Mutations of a nanobody against a SnoaL-like domain-containing protein

Target, SnoaL-like domain-containing protein: MTDATTPFDATDLPDVVKRYLRAHNEHDVPAASATLTPDATVTDDGRTYEGIPAIERWLDRATSEYTYTTTLIGAEHDGPDRYTVTQHLEGDFPGGTVDLRYRFALDQGLISHLTIAP

Starting nanobody, numbered sequentially along the chain: QVQLQESGGGLVQPGGSLRLSCAASGYTSSNSSTNWVRQAPGEGREWVSGIYNSGGTTYYADSVKGRFTIARDNVKNTLYLLMDSLKSDDTAVYYCARLRISGAYLRINSYWGQGTQVTVSS

The predicted pose of the binder on its target:
Amino acid sequence: MTDATTPFDATDLPDVVKRYLRAHNEHDVPAASATLTPDATVTDDGRTYEGIPAIERWLDRATSEYTYTTTLIGAEHDGPDRYTVTQHLEGDFPGGTVDLRYRFALDQGLISHLTIAP
Amino acid sequence: QVQLQESGGGLVQPGGSLRLSCAASGYTSSNSSTNWVRQAPGEGREWVSGIYNSGGTTYYADSVKGRFTIARDNVKNTLYLLMDSLKSDDTAVYYCARLRISGAYLRINSYWGQGTQVTVSS
């Protein structure tokens, strides 16, 4: 299962998810937080950040020790208002590549929950 | 905060076997991976093998595939590299390295042990 994704054209992702991914990749914290519900949660690295102030602090953390590129390589529709996007990182870190899965849950057109894991 | 200590290196003849260990202490997370990286004299570092803490998926460099096996003991918080069919060009200092991978702007940071010497010589 880990190497298989259901093909899904990324242009068919909800606009709010596309806005989050763009803002995230451009390090635009206000734009990223604007895609979230007021009580949104993010679970990353086994830790949950609740609400906009905590999520904005999470987005403002220190930069990487490594140089890498990011490519969207997969998108899945997991059910009503649930989407998984797979981002492929390739760079000069040990192993050279990693895939991260971003699982979005939407509530009334905004992101209510985001879970990130390999 | 994460501390890594390698052990198990030594002198071995071509065709021989060794098991390296990496004992970890401190914080571990579901997004992190633990890797073996080696460095031969006068050369750059070469990634050998890795395992994600979440899910346990294992990966190998082509140069060691089929000969080396990475394994993890979650109770002891220890990573192993089982090396079979060793060749002289496997001679290197072997490091255990942990990557902390965060989805906040895709940040990657690393923590390294001090290394253990493996020498393959007849």

All structures and binding outcomes described here are computed predictions, with no measurements behind them.

Step 1. Gly56Ser leaves the binder's predicted hold looser than that of the reference (the best design so far, here the starting nanobody). Gly56, in CDR2, has no persistent contact with the target, and the variant cannot be placed reliably, so the contacts do not explain the loss. Glycine stays.

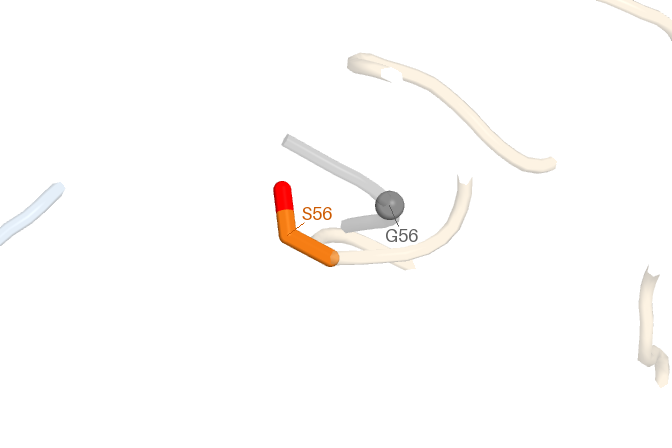
Gly56Ser overlaid on the reference pose, old residue gray and new orange, with no target residue (otherwise blue) near enough to draw. In every panel, a dashed line is a polar contact in that particular model; a bond that most other predictions lack is treated as absent in the text.

Step 2. If Leu99Trp is introduced into CDR3, binding is predicted to weaken sharply. Leu99 rests against target Pro94, whereas the tryptophan variant has no well-defined binding position. The bulky indole may not fit where leucine does, and the mutation is dropped.

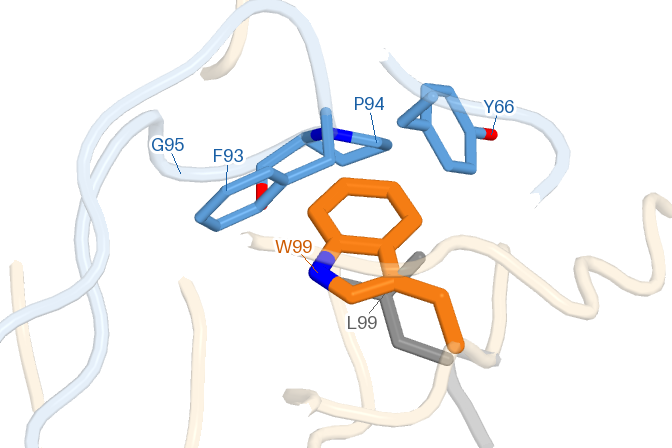
Leu99Trp overlaid on the reference pose, with target Tyr66, Phe93, Pro94 and Gly95.

Step 3. Leu106Pro, in CDR3, registers as probably much tighter than the reference in the model. Leucine lies against target His24, Tyr68, Thr70, Leu89 and Tyr102. Proline keeps the backbone hydrogen bond to target Tyr68 and sits against Tyr68, Leu89 and Leu100. Its compact ring plausibly suits this hydrophobic patch while holding the loop in a suitable shape. This variant becomes the reference.

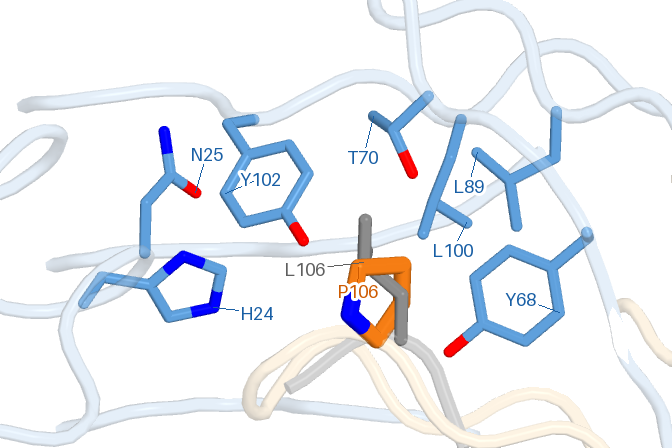
Leu106Pro with target His24, Tyr68, Thr70, Leu89, Leu100 and Tyr102.

Step 4. It seems that Ser110Tyr, placed in the reference, is highly unfavorable to predicted binding. In CDR3, Ser110 hydrogen-bonds to target Glu65 and Tyr66, and its backbone also bonds to Glu65. The variant yields no dependable complex. Tyrosine retains a hydroxyl but probably carries it too far out to replace serine's, so serine remains.

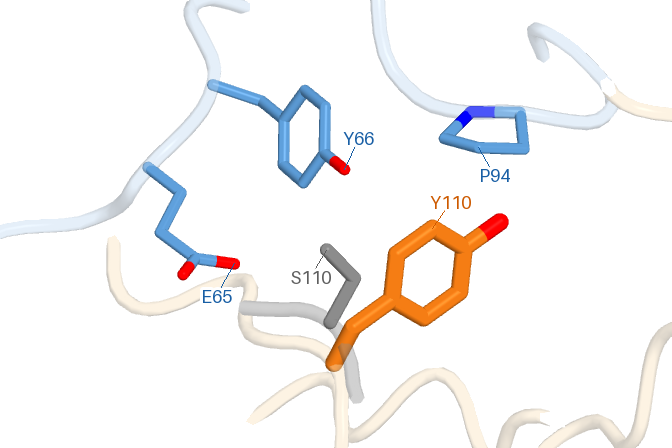
Ser110Tyr with target Glu65, Tyr66 and Pro94.

Step 5. Gly103Ala leaves the modelled hold much looser and is not kept. The backbone of this CDR3 glycine hydrogen-bonds to target His24, Asp44 and Tyr102. Alanine loses the Tyr102 bond and presses against target Tyr102 and Ile116, while binder Arg100 comes near the like-charged target Arg47. Even a methyl group may crowd this site or restrict the backbone's shape.

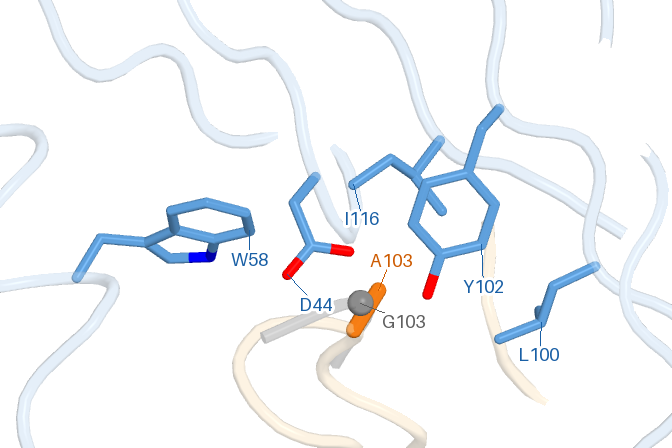
Gly103Ala with target Asp44, Trp58, Leu100, Tyr102 and Ile116.

Step 6. If Ile108Asn is introduced into CDR3, binding is expected to weaken greatly. Ile108 nestles against target Tyr66, Tyr68, Leu89 and Phe93, with backbone hydrogen bonds to Ser64 and Glu65. The variant's placement is uncertain, but a polar amide is presumably a poor partner for these aromatic and aliphatic residues. Isoleucine is retained.

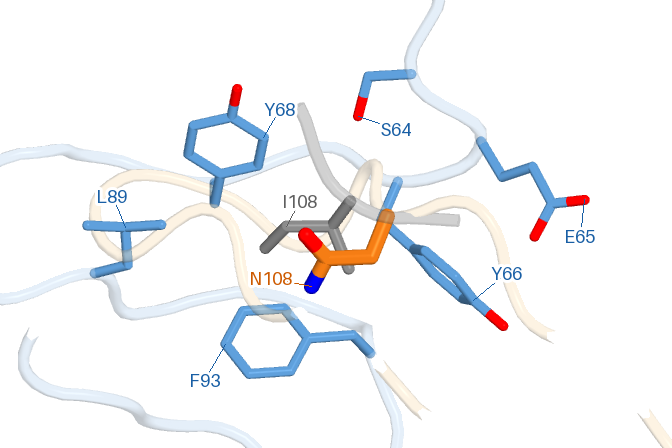
Ile108Asn overlaid on the reference pose, with target Tyr66, Tyr68, Leu89 and Phe93.

Step 7. Leu99Tyr with Gly103Asn comes out as probably far looser in the prediction. In the reference, Leu99 touches target Phe93 and Pro94, and the Gly103 backbone bonds to target His24, Asp44 and Tyr102. No reliable arrangement emerges for the variant. Both mutations add bulk to CDR3, but this step cannot apportion the loss, and neither is kept.

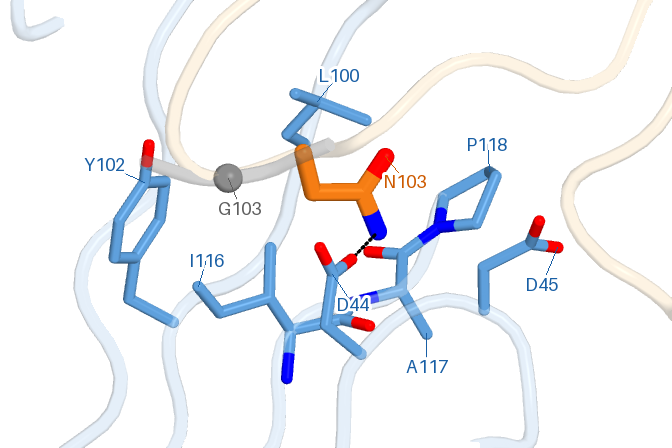
Gly103Asn in the double mutant, with target Asp44, Asp45, Tyr102 and Ile116.

Step 8. Gly103Asn alone appears strongly unfavorable to computed binding and is discarded. The model again fails to place the binder with certainty, so this mutation suffices for a large loss without Leu99Tyr. As with alanine, a side chain probably interferes with the backbone's close approach to target Asp44 and its neighbors.

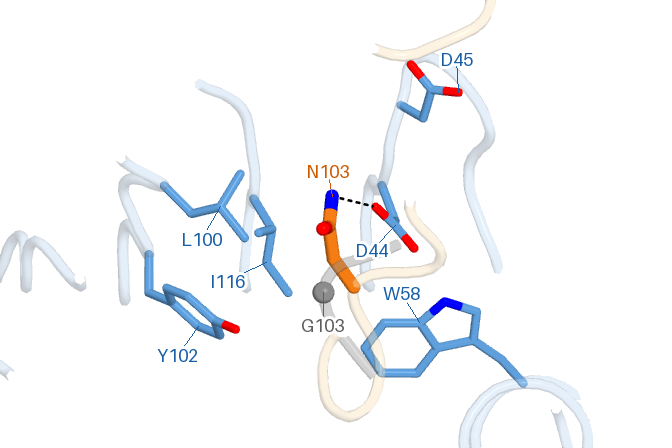
Gly103Asn with target Asp44, Trp58, Leu100, Tyr102 and Ile116.

Step 9. Arg107Leu, in CDR3, leaves the predicted hold far looser. Arginine lies along target Ala62 and Thr63, whereas leucine meets Arg61 and Ala62. Binder Ala104 also loses contact with target Leu59, and binder Tyr105 loses its backbone hydrogen bond to target Tyr68. Arginine forms no salt bridge here and may instead help seat the adjoining loop. It stays.

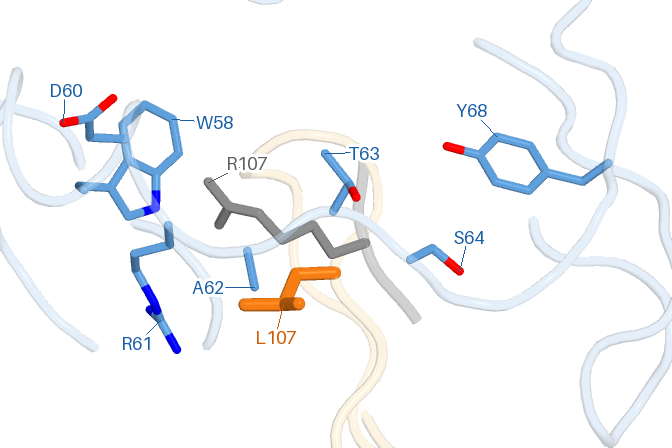
Arg107Leu with target Arg61, Ala62, Thr63 and Tyr68.

Step 10. If Ile108Arg is introduced, modelled binding weakens markedly. Arginine only grazes target Glu65 and Tyr66, giving up isoleucine's backbone bonds and hydrophobic contacts. The binder shifts: its Tyr105 trades target His27 for Ala62 and Tyr68, and its Ile101 and Ala104 part from target Val98 and Leu59, respectively. Together with the asparagine result, this suggests that the site needs a nonpolar residue. The reference is unchanged.

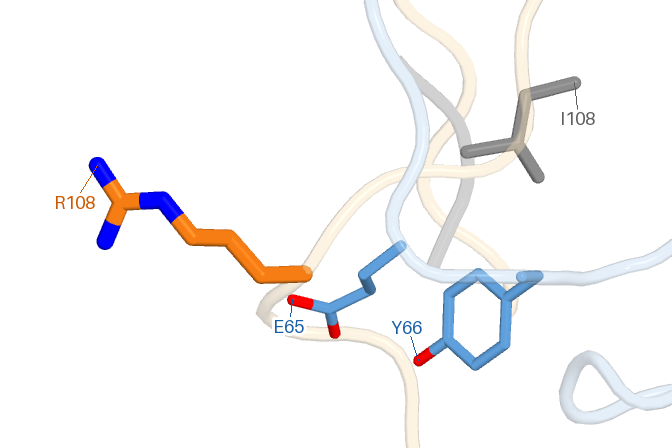
Ile108Arg with target Glu65 and Tyr66, the reference binder overlaid on the new pose.

Step 11. Leu99Phe is flagged by the prediction as probably much looser and is set aside. The ring keeps contact with target Pro94 but exchanges Phe93 for Tyr66, and binder framework residue Trp112 loses its own contact with Pro94. As with tryptophan, an aromatic side chain seems too large here.

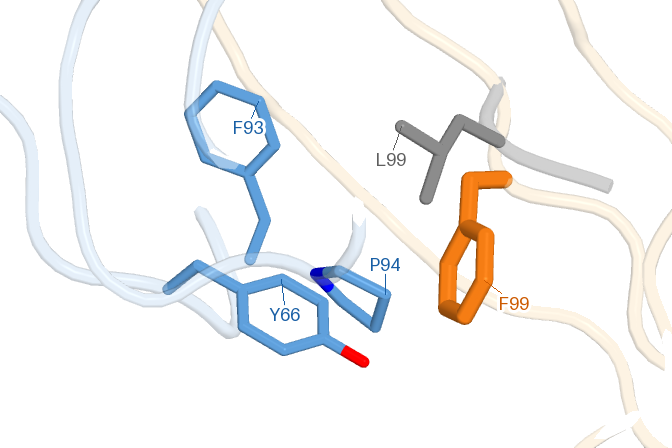
Leu99Phe with target Tyr66, Phe93 and Pro94.

Step 12. It seems that Leu99Val and Ile101Phe, placed together in CDR3, are favorable to predicted binding. Val99 preserves contact with target Phe93 and Pro94, while Phe101 keeps target Val98 and exchanges Leu100 for Phe93. Binder Ser30 gains a backbone hydrogen bond to target Asp45, and binder Asn31 and Tyr52 bond to the target backbone at Ile116 and Thr97, respectively. The smaller valine may make room for aromatic packing on Phe93, though neither mutation can be credited alone. Both enter the reference.

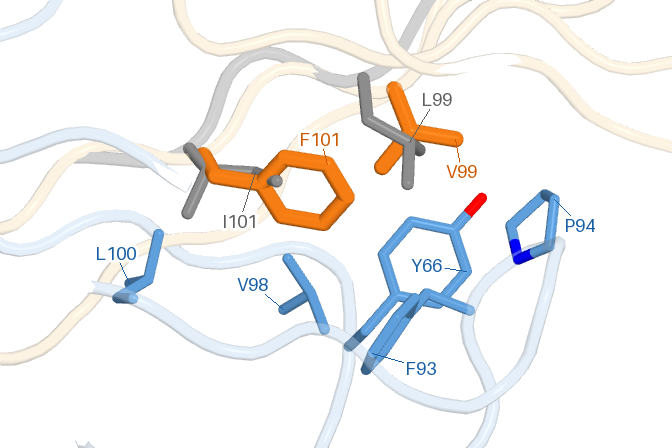
Leu99Val and Ile101Phe with target Phe93, Pro94, Val98 and Leu100.

Step 13. Ser33Thr leaves the computed hold tighter and is carried forward. Neither residue at this CDR1 position touches the target consistently. Binder Tyr52 moves its hydrogen bond from the backbone of target Thr97 to that of Asp99 and gains contact with Pro118. Binder Ser102 trades its bond to target Asp44 for contact with Asp45, and binder Gly103 loses its bond to target His24. These mixed changes do not clearly explain the gain, which may be indirect.

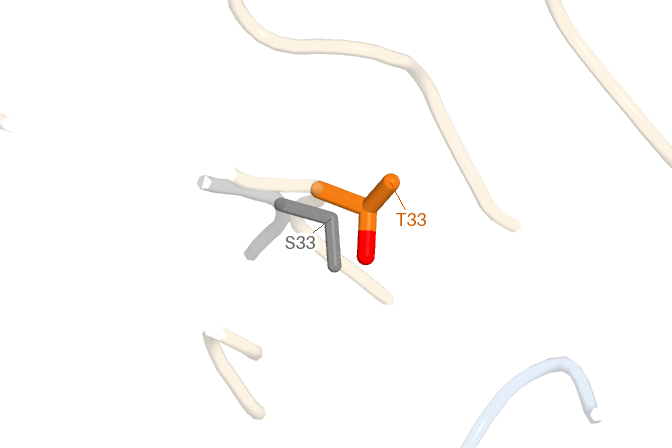
Ser33Thr, with no target residue near enough to draw.

Step 14. If Ser32Glu and Arg100Ser are introduced together, binding is predicted to weaken. Position 32, in CDR1, makes no lasting target contact in either form. Replacing CDR3 Arg100 removes its salt bridge to target Asp45, although binder Asn109 gains a bond to the backbone of target Glu65. The lost charge pair is a plausible cause, but it is not tested separately. Neither mutation is kept.

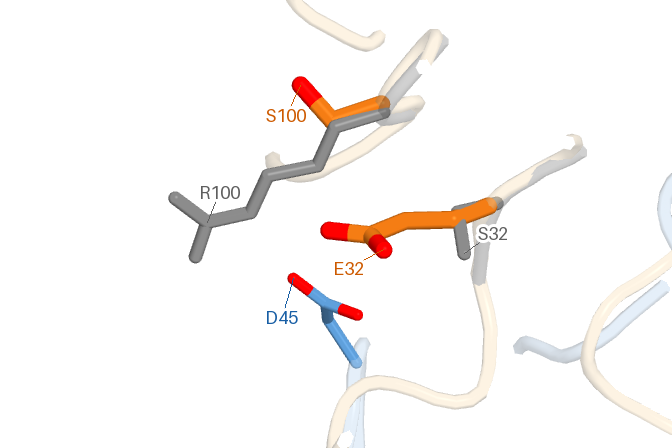
Ser32Glu and Arg100Ser with target Asp45.

Step 15. Asn35Met with Gly103Met is modelled as probably far looser than the reference. Asn35, in CDR1, ordinarily touches target Pro94, and the Gly103 backbone bonds to target Asp44, but the variant has no trustworthy placement. The earlier substitutions of Gly103 suggest that methionine there could account for the loss, leaving the effect of Asn35Met unknown. Both are dropped.

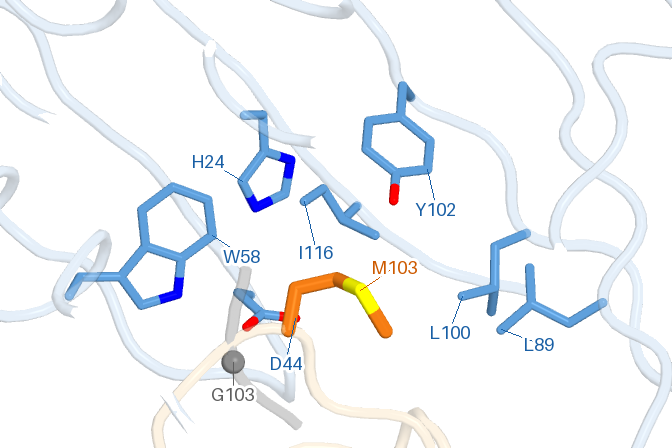
Gly103Met with target His24, Asp44, Trp58, Tyr102 and Ile116.

Step 16. Asn35Asp appears unfavorable to predicted binding and is not adopted. Both residues lie against target Pro94, so the contacts alone do not explain the difference. Aspartate has nearly the same shape, but its charge may be costly beside the nonpolar proline ring.

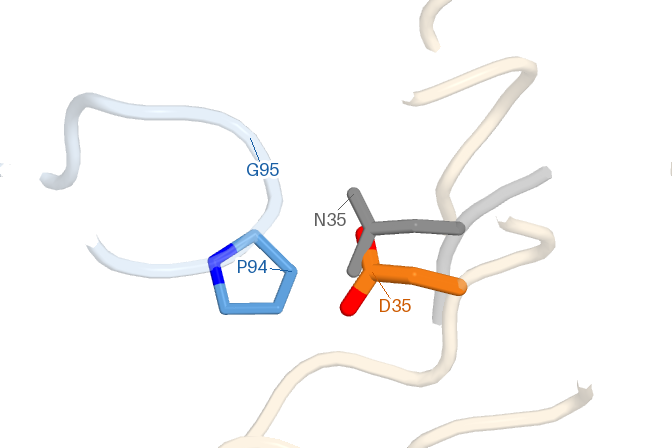
Asn35Asp with target Pro94 and Gly95.

The best design is the reference from step 13, carrying Ser33Thr, Leu99Val, Ile101Phe and Leu106Pro. Its interface is modelled with confidence, and it is predicted to bind far better than the starting nanobody.

Final sequence: QVQLQESGGGLVQPGGSLRLSCAASGYTSSNSTTNWVRQAPGEGREWVSGIYNSGGTTYYADSVKGRFTIARDNVKNTLYLLMDSLKSDDTAVYYCARVRFSGAYPRINSYWGQGTQVTVSS

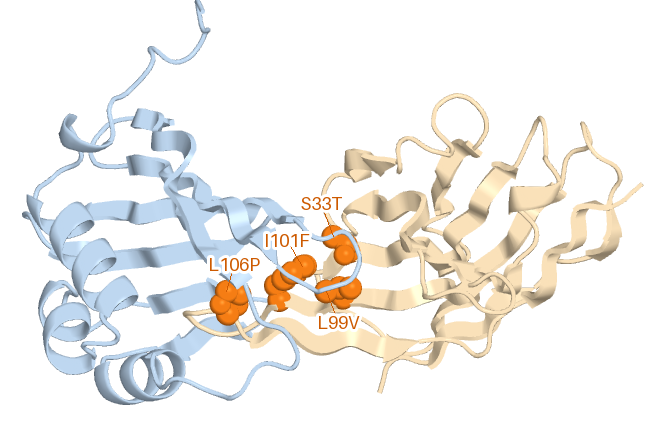
The final complex, target pale blue and binder pale orange, with side chains that differ from the start as orange spheres.

The predictions favor an interface carried mainly by CDR3. Its nonpolar contacts call for proline at binder position 106, against target Tyr68, Leu89 and Leu100, and a hydrophobic residue such as isoleucine at 108, against target Tyr66, Tyr68 and Phe93. Beside target Phe93, the preferred combination is a small aliphatic residue at binder position 99 with phenylalanine at 101.

For polar contacts, they favor binder Gly103 with its backbone at target Asp44, binder Ser110 bonded to target Glu65 and Tyr66, and probably binder Arg100 paired with target Asp45. Elsewhere in the binder, Arg107, a neutral Asn35 and Thr33 are preferred. The predictions argue against aromatic bulk at binder positions 99 and 110, adding a side chain at 103, polar or charged residues at 108, leucine at 107 and a negative charge at 35.